Interviewer: The target is a BolA family transcriptional regulator from an unclassified Leptospira: MRTTRIKNLLTDNFSPSKMEIIDFTNEHRGHSGQDGSDETHIRLHIGGEVFEDLTLLESHRRIQDCLKAEFASGLHALEIHILK

The starting antibody Fv, numbered sequentially along each chain, is: VH: EVQLVESGGGLVQPGRSLKLSCLASGSTFSKFPMKWIRQAPGKGLEWVASIGRSGKVIYYADTVKGRFTISRDNARNTLYLQMTSLRSEDTALYYCAANKYSKSGGLREFWGPGTVVTVSS VL: EIVLTQSPTTMAASPGEKVTLNCLASSSISFITWYQQKSGASPKLWIYGVSTLASGVPNRFSGSGSGTSYSLAISSMEAEDVATYYCLHELNILKFTFGAGTKLELK

Structure prediction before any mutation:
């Protein structure tokens, strides 16, 4: 599952103290008319010591780099919320 | 700002252990993530290990994972590297370094002069 | 895992020449850091965020690139630029990968 791969990648690379991964693909399924792929729209809530030293832009860039293979394999949207 | 001085290097036989220290002075040590970087004679830079400000977030290079332990004592402004099962490939000058992004996104970085570790029979 | 390949391994340039040092990533990344190291000295942060010069770095230096291909350029070589230059990729503030370095010499 994509959410399991994302969880493992972010845990290994950022050691977050807080993380929630929400698949919200069903909110967009009928609109896209796509191939019916699952987990194309992910909402991420993540926090931890690593993010406290970064700006919001730097945090987003690093998360997106970490997940580049998922974007290449069908992740269409990633909504990122950095937690305190 | 931050001045870093490494110590504890020396000549050791393969399979033995050695503990490096890095003493920080000047600025607030506890505000900085820290790392160890090594450089073998005539070779390039290699990242070894990093530790976050709290001492709880830790990463190692694959080449040292399971053999080296990074730790810090914020009360004593000291970073440590405990090295066990030393190999000839661990022979290097070992630097400690501190870096921090400012809220504006600028990067500040400080390095010590390094301490030499020689692993030889 | 990202591997950084620097080329050339060694380069010589005369004063006033343009110099370009290359760093190739094994897969696409969004940023690169460069270090300068003079013989007998600790490395110095030189360029970060692909193109941002560190404090005190002369304006003759520039960084550029995207995707897998990045470079450090010197518009006009000076004797004080003799050093080894390392590129580095930083996944977060705590995980790093260095290239093997390019040694820049005076011709």
């Amino acid at each position: 599952m994509r959410t399991t791969r994302i969880k493992n990648l972010l845990t290994d690379n950022f050691s977050p103290s807080k993380m929630e991964i929400i698949d919200f693909t069903n909110e967009h399924r009928g609109h896209s008319g796509q191939d019916g792929s699952d987990e194309t729209h992910i909402r991420l809530h993540i926090g931890g010591e690593v993010f406290e030293d970064l700006t919001l832009l730097e945090s987003h860039r690093r998360i997106q780099d970490c997940l580049k293979a998922e974007f290449a394999s069908g992740l269409h949207a990633l909504e990122i919320h950095i937690l305190k | 700002e931050v001045q870093l001085v490494e110590s504890g290097g020396g000549l050791v036989q393969p399979g033995r252990s050695l503990k490096l220290s890095c003493l920080a002075s000047g600025s607030t040590f506890s505000k900085f993530p820290m790392k160890w970087i090594r450089q073998a004679p005539g070779k390039g830079l290699e990242w070894v290990a990093s530790i976050g400000r709290s001492g709880k977030v830790i990463y190692y290079a694959d080449t040292v994972k399971g053999r080296f332990t990074i730790s810090r004592d914020n009360a004593r402004n000291t970073l440590y590297l405990q090295m066990t099962s030393l190999r000839s490939e661990d022979t290097a000058l070992y630097y400690c370094a501190a870096n921090k992004y400012s809220k504006s996104g600028g990067l500040r970085e400080f390095w010590g002069p390094g301490t030499v570790v020689t692993v030889s029979s | 895992e990202i591997v950084l390949t620097q080329s050339p391994t060694t380069m010589a340039a005369s004063p006033g020449e343009k110099v370009t040092l290359n760093c190739l990533a094994s897969s696409s990344i969004s940023f690169i850091t460069w270090y300068q190291q003079k013989s007998g000295a600790s490395p110095k942060l030189w360029i970060y965020g692909v193109s941002t010069l560190a404090s005190g770095v002369p304006n003759r230096f520039s960084g550029s690139g995207s995707g897998t291909s990045y470079s450090l350029a010197i518009s006009s070589m000076e004797a004080e630029d003799v050093a080894t230059y390392y590129c580095l990729h930083e996944l977060n503030i705590l995980k790093f990968t260095f290239g093997a370095g390019t040694k820049l010499e005076l011709k």

Designer: Every structure and change in binding here is predicted, not measured.

Interviewer: Assume heavy-chain G52P is introduced. Is binding predicted to drop?

Designer: Yes, sharply. The glycine only grazes target E49, and with proline the antibody cannot be placed reliably. So faint a contact hardly explains the loss, though proline may distort CDR-H2. The starting design remains the current lead.

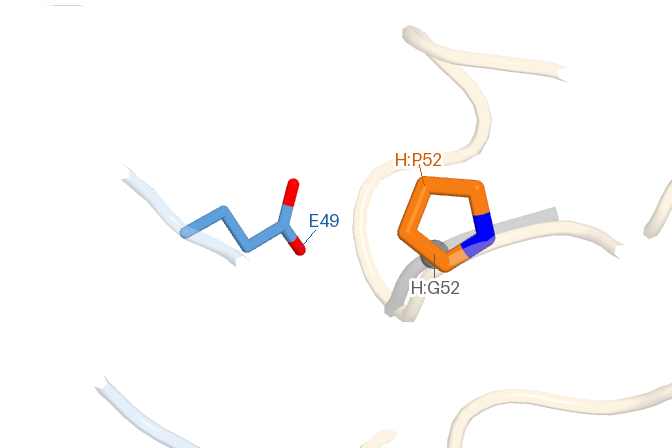
Heavy-chain G52P beside target E49, with the old side chain gray, the new one orange and target residues blue. The close-ups each come from a single predicted structure, whose polar contacts are dashed; the description keeps to bonds found in a majority of the models.

Interviewer: After heavy-chain V57Y + light-chain F31W, does binding go down?

Designer: Yes, predicted binding falls steeply, so neither edit stays. The valine rests against target S15 and E49, and the phenylalanine against target R62. Both replacements are larger and may crowd those surfaces, but no dependable complex emerges, and neither edit can be blamed alone.

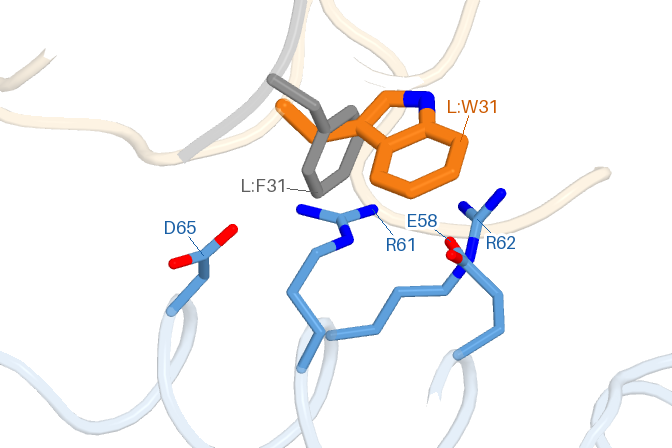
Light-chain F31W with target E58, R61, R62 and D65.

Interviewer: How does heavy-chain P33L + light-chain S30G + N92D + I93W compare with the current lead?

Designer: It probably underperforms by a wide margin and is set aside, its binding position unresolved. In the current lead, light-chain S30 hydrogen-bonds to target D65, while light-chain N92 bonds to the target's N13 backbone and lies against its F14 and V50. Heavy-chain P33 and light-chain I93 sit by target D53. A lost hydroxyl, a new charge or extra bulk could each be responsible.

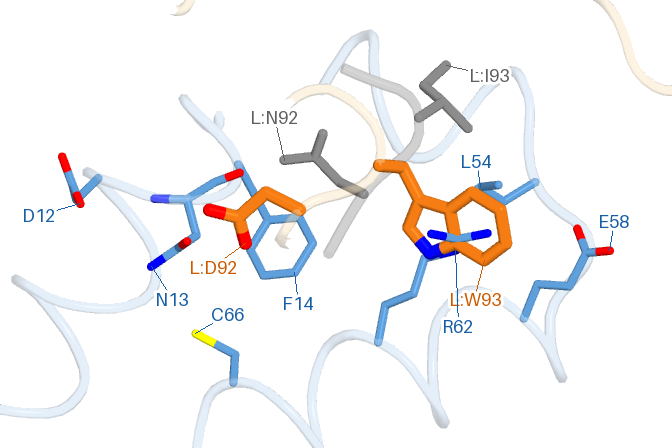
Light-chain N92D + I93W laid onto the earlier design's pose, with target residues including N13, F14, L54 and R62.

Interviewer: What does heavy-chain Y101R do to affinity?

Designer: It raises predicted affinity, and this design becomes the current lead. The CDR-H3 tyrosine leans on target L54 and E58 and hydrogen-bonds to target R62. Arginine instead forms a salt bridge with target E58 and a hydrogen bond to the target's D53 backbone, while heavy-chain P33 settles against that aspartate. A long, positive side chain seems to suit this acidic patch.

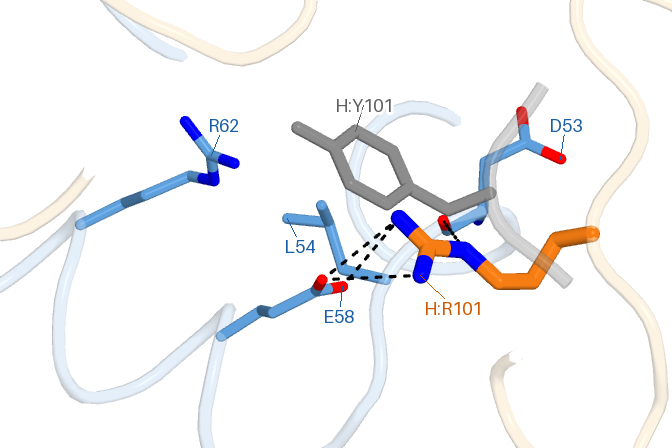
Heavy-chain Y101R with target D53, L54, E58 and R62.

Interviewer: Assume heavy-chain Y59F + light-chain E90D are introduced. Is binding predicted to drop?

Designer: No, it's predicted to rise, and both edits join the current lead. Heavy-chain Y59F trades hydrogen bonds to target N13, F14 and S15 for packing against the first two. The shorter light-chain D90 keeps the salt bridge to target R62 and makes a backbone hydrogen bond to it. Light-chain L91 gains contact with target C66, while heavy-chain P33 loses its packing against target D53. The fit may be snugger, but the credit can't be divided.

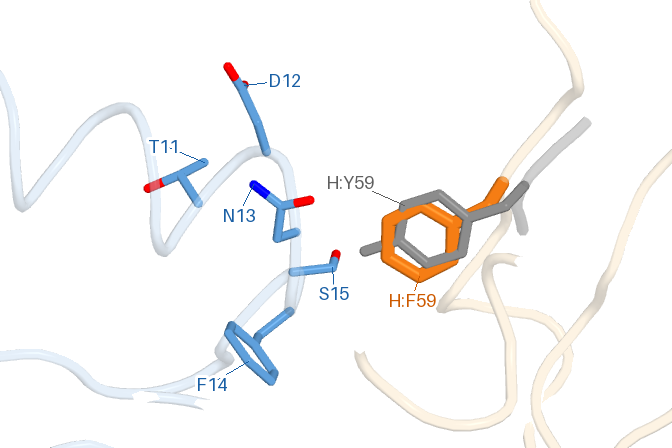
Heavy-chain Y59F with target T11 through S15.

Interviewer: With light-chain S30K, does binding go down?

Designer: Yes, it's expected to, so serine stays. This CDR-L1 residue hydrogen-bonds to target D65 through both backbone and side chain, whereas lysine only brushes target R61 and D65. An opposite charge nearby doesn't guarantee a salt bridge: lysine may be too long, or be repelled by that arginine.

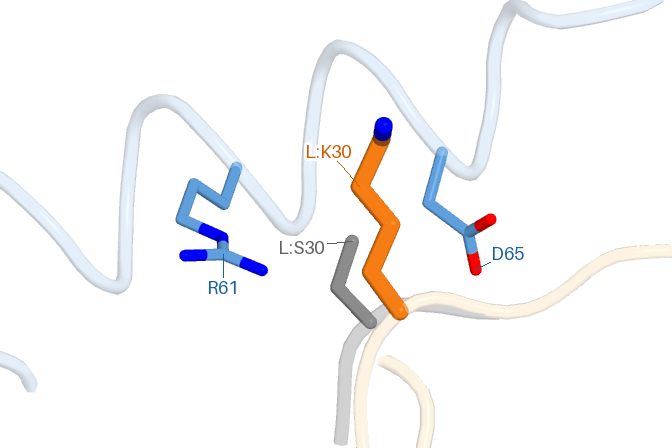
Light-chain S30K with target R61 and D65.

Interviewer: Evaluate light-chain L91V against the current lead.

Designer: It probably matches it, and isn't adopted. The CDR-L3 leucine touches target N13 and C66, and its backbone bonds to target R62. Valine keeps only the N13 contact, while heavy-chain P33 regains its packing against target D53. Leucine's extra reach appears dispensable.

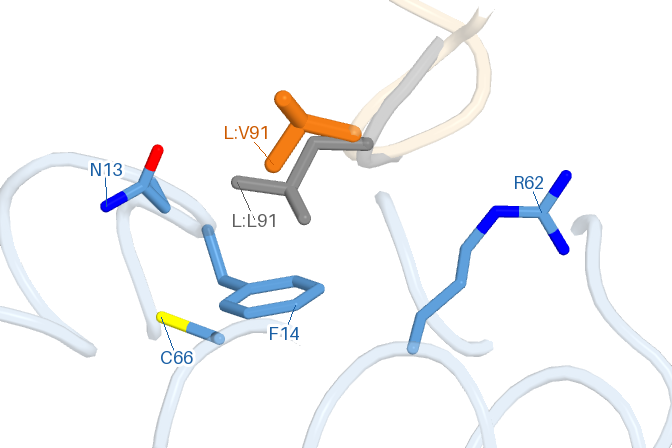
Light-chain L91V with target N13, F14, R62 and C66.

Interviewer: What does heavy-chain K56S + N99H + light-chain L91V + I93P do to affinity?

Designer: It raises computed affinity, and all four edits enter the current lead. Light-chain V91 nestles against target N13 and F14, and light-chain P93 meets target L54 where isoleucine meets target D53. Light-chain L94 gains packing against target V50, and light-chain K95 a hydrogen bond to the target's D12 backbone.

Heavy-chain S56 and H99 skim target E49 and D53 respectively, where their predecessors make no lasting contact, and heavy-chain S54 loses its hydrogen bonds to target E49. Proline may shape CDR-L3 to fit the hydrophobic patch, but no design isolates it. The valine, neutral alone, is unlikely to be the whole explanation.

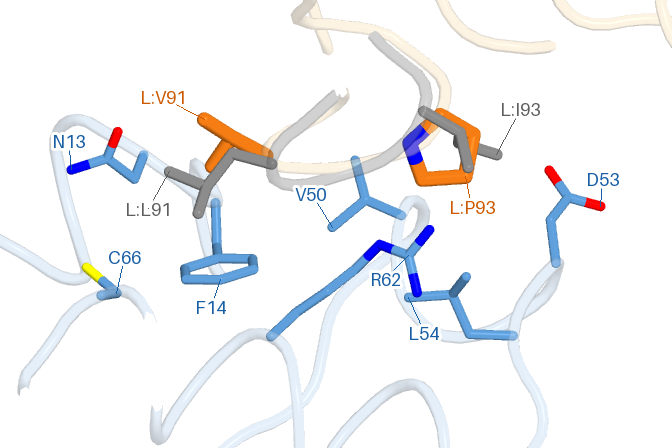
Light-chain L91V + I93P with target residues including N13, F14, V50, D53 and L54.

Interviewer: Suppose heavy-chain F59S + light-chain I29L + S30D + K95E go in. Is binding predicted to drop?

Designer: Yes, heavily, with no trustworthy placement, so the current lead stands. Heavy-chain F59S removes a ring covering target N13, F14, S15 and V50. Light-chain S30D and K95E put acids where the old residues bond to target D65 and the target's D12 backbone, while light-chain I29 hardly reaches target D65. Lost packing and charge repulsion are both plausible causes.

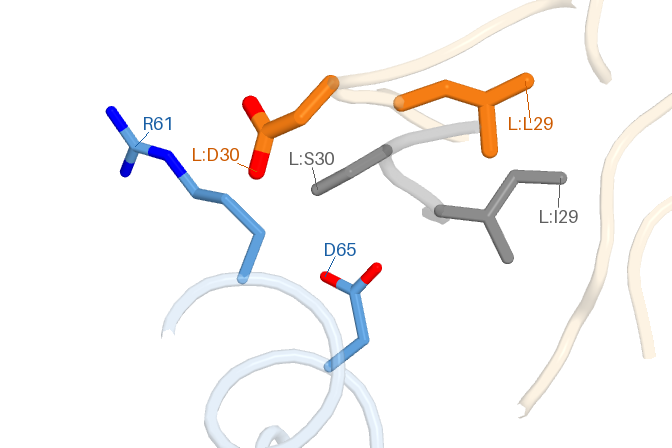
Light-chain S30D + I29L with target R61 and D65.

Interviewer: After heavy-chain P33K + R53Y + R101F + light-chain N92F, does binding go down?

Designer: Yes, far down in the prediction, which finds no convincing arrangement. Nothing carries forward. Heavy-chain R53 forms salt bridges with target E52 and D53, and heavy-chain R101 with target E58, which neutral rings cannot do. Light-chain N92F removes the amide that bonds to the target's N13 backbone, and heavy-chain P33K alters a marginal contact with target D53. Any of these may contribute.

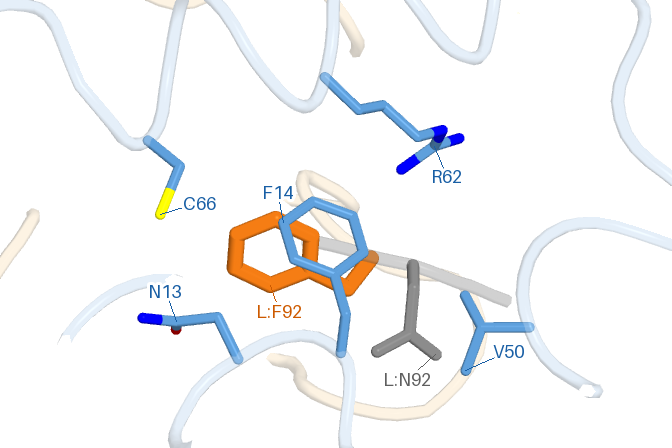
Light-chain N92F with target N13, F14, V50, R62 and C66.

Interviewer: How does heavy-chain K31S + light-chain V50I compare with the current lead?

Designer: It probably performs about the same, and isn't kept. Neither position engages the target consistently, before or after. Light-chain K95 loses its bond to the target's D12 backbone, apparently at little cost.

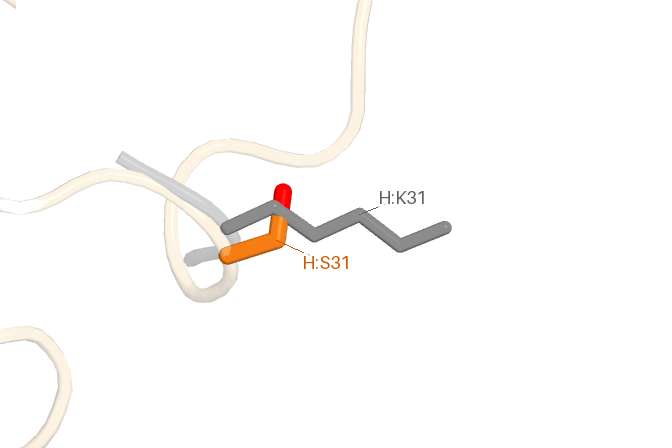
Heavy-chain K31S, with no target residue close enough to draw.

Interviewer: What does heavy-chain S54G + F59L + light-chain S27Y + L94P do to affinity?

Designer: It greatly lowers predicted affinity and leaves the binding geometry uncertain, so the design is dropped. The edits replace the heavy-chain ring over target N13 through S15, the light-chain serine bonded to target K68 and the light-chain leucine against target V50. Heavy-chain S54 is only just in reach of target E49. Glycine and proline could also reshape the loops, so the cause remains open.

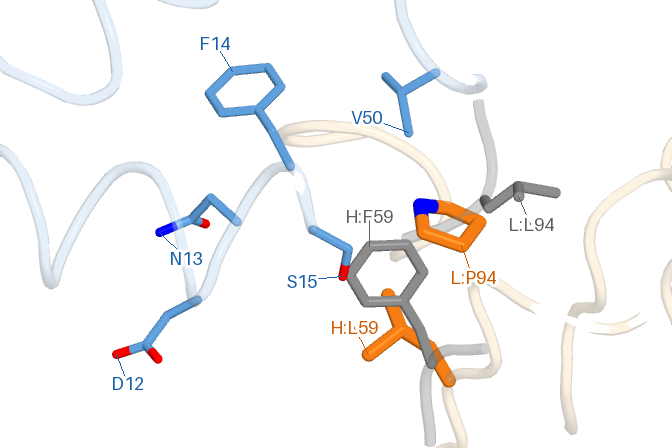
Heavy-chain F59L + light-chain L94P with target D12 through S15 and V50.

Interviewer: Assume heavy-chain R108F + light-chain V50I are introduced. Is binding predicted to drop?

Designer: No, it's predicted to stay level, and the current lead is unchanged. Neither the old residues nor the new ones hold a stable contact with the target.

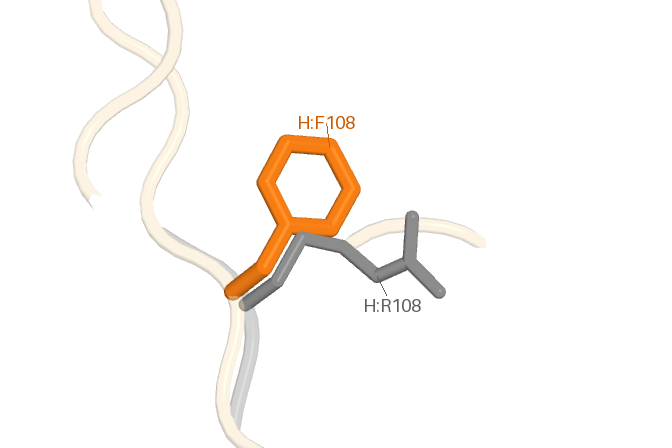
Heavy-chain R108F, with no target residue near enough to show.

Interviewer: And with heavy-chain R108F alone, does binding go down?

Designer: No, modelled binding holds steady, and arginine stays. Although this position is in CDR-H3, neither side chain keeps in touch with the target, which likely explains why so large a chemical change matters so little.

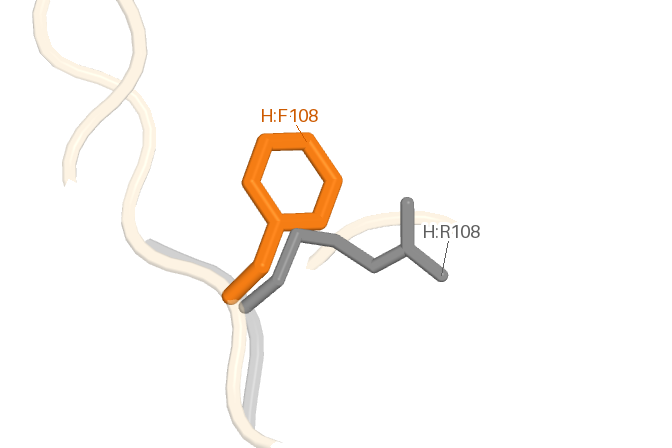
Heavy-chain R108F, too far from the target for any of its residues to appear.

Interviewer: Evaluate heavy-chain R101P + light-chain K95H against the current lead.

Designer: It probably underperforms, and isn't retained. Proline sits against target D53 but gives up the salt bridge to target E58. Histidine loses the bond to the target's D12 backbone and merely grazes its N13. New packing by heavy-chain K103 against target D53 and L54 doesn't compensate. The salt bridge is the likelier loss to matter, since another design sheds the D12 bond harmlessly, but the edits aren't separated.

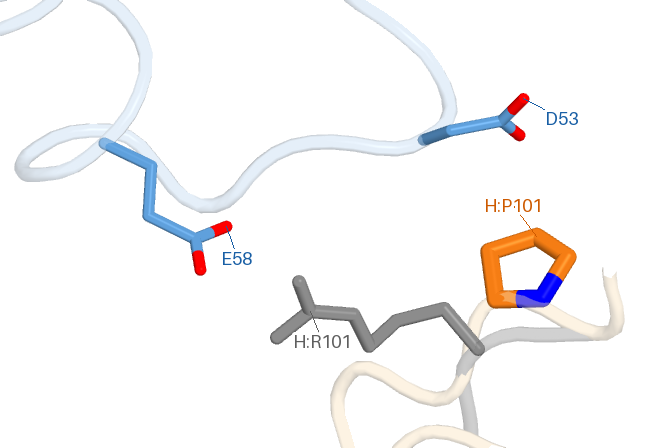
Heavy-chain R101P with target D53 and E58.

Interviewer: Which design is best overall?

Designer: The one carrying heavy-chain K56S + Y59F + N99H + Y101R and light-chain E90D + L91V + I93P. It is predicted to bind far better than the start, with a confidently modelled interface: VH: EVQLVESGGGLVQPGRSLKLSCLASGSTFSKFPMKWIRQAPGKGLEWVASIGRSGSVIFYADTVKGRFTISRDNARNTLYLQMTSLRSEDTALYYCAAHKRSKSGGLREFWGPGTVVTVSS VL: EIVLTQSPTTMAASPGEKVTLNCLASSSISFITWYQQKSGASPKLWIYGVSTLASGVPNRFSGSGSGTSYSLAISSMEAEDVATYYCLHDVNPLKFTFGAGTKLELK

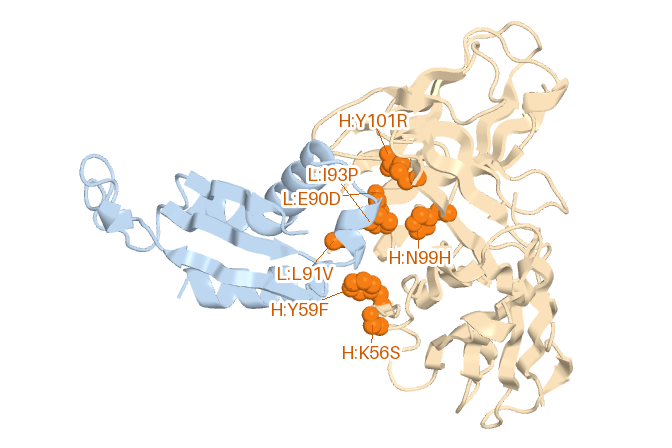
The whole final complex, target pale blue and binder pale orange, with side chains that differ from the start as orange spheres.

Interviewer: What does this target want from a binder?

Designer: The predictions favor charges matched patch by patch: heavy-chain R53 for target E52 and D53, heavy-chain R101 for target E58, and an acid at light-chain 90 for target R62.

Around target N13, F14, V50 and L54, they favor close packing from an aromatic ring at heavy-chain 59 and modest hydrophobic residues, light-chain V91, P93 and L94, with the light-chain N92 amide bonding to the target backbone. Along the target's helix, small polar light-chain S30 and S27 bond to its D65 and K68, while light-chain F31 covers its E58, R61 and R62.

They disfavor proline at heavy-chain 52 and lysine at light-chain 30. Less certainly, because those edits come in groups, they argue against adding bulk at packed positions, placing acids beside target D12 or D65, and giving up the heavy-chain F59 ring or the salt-bridging arginines.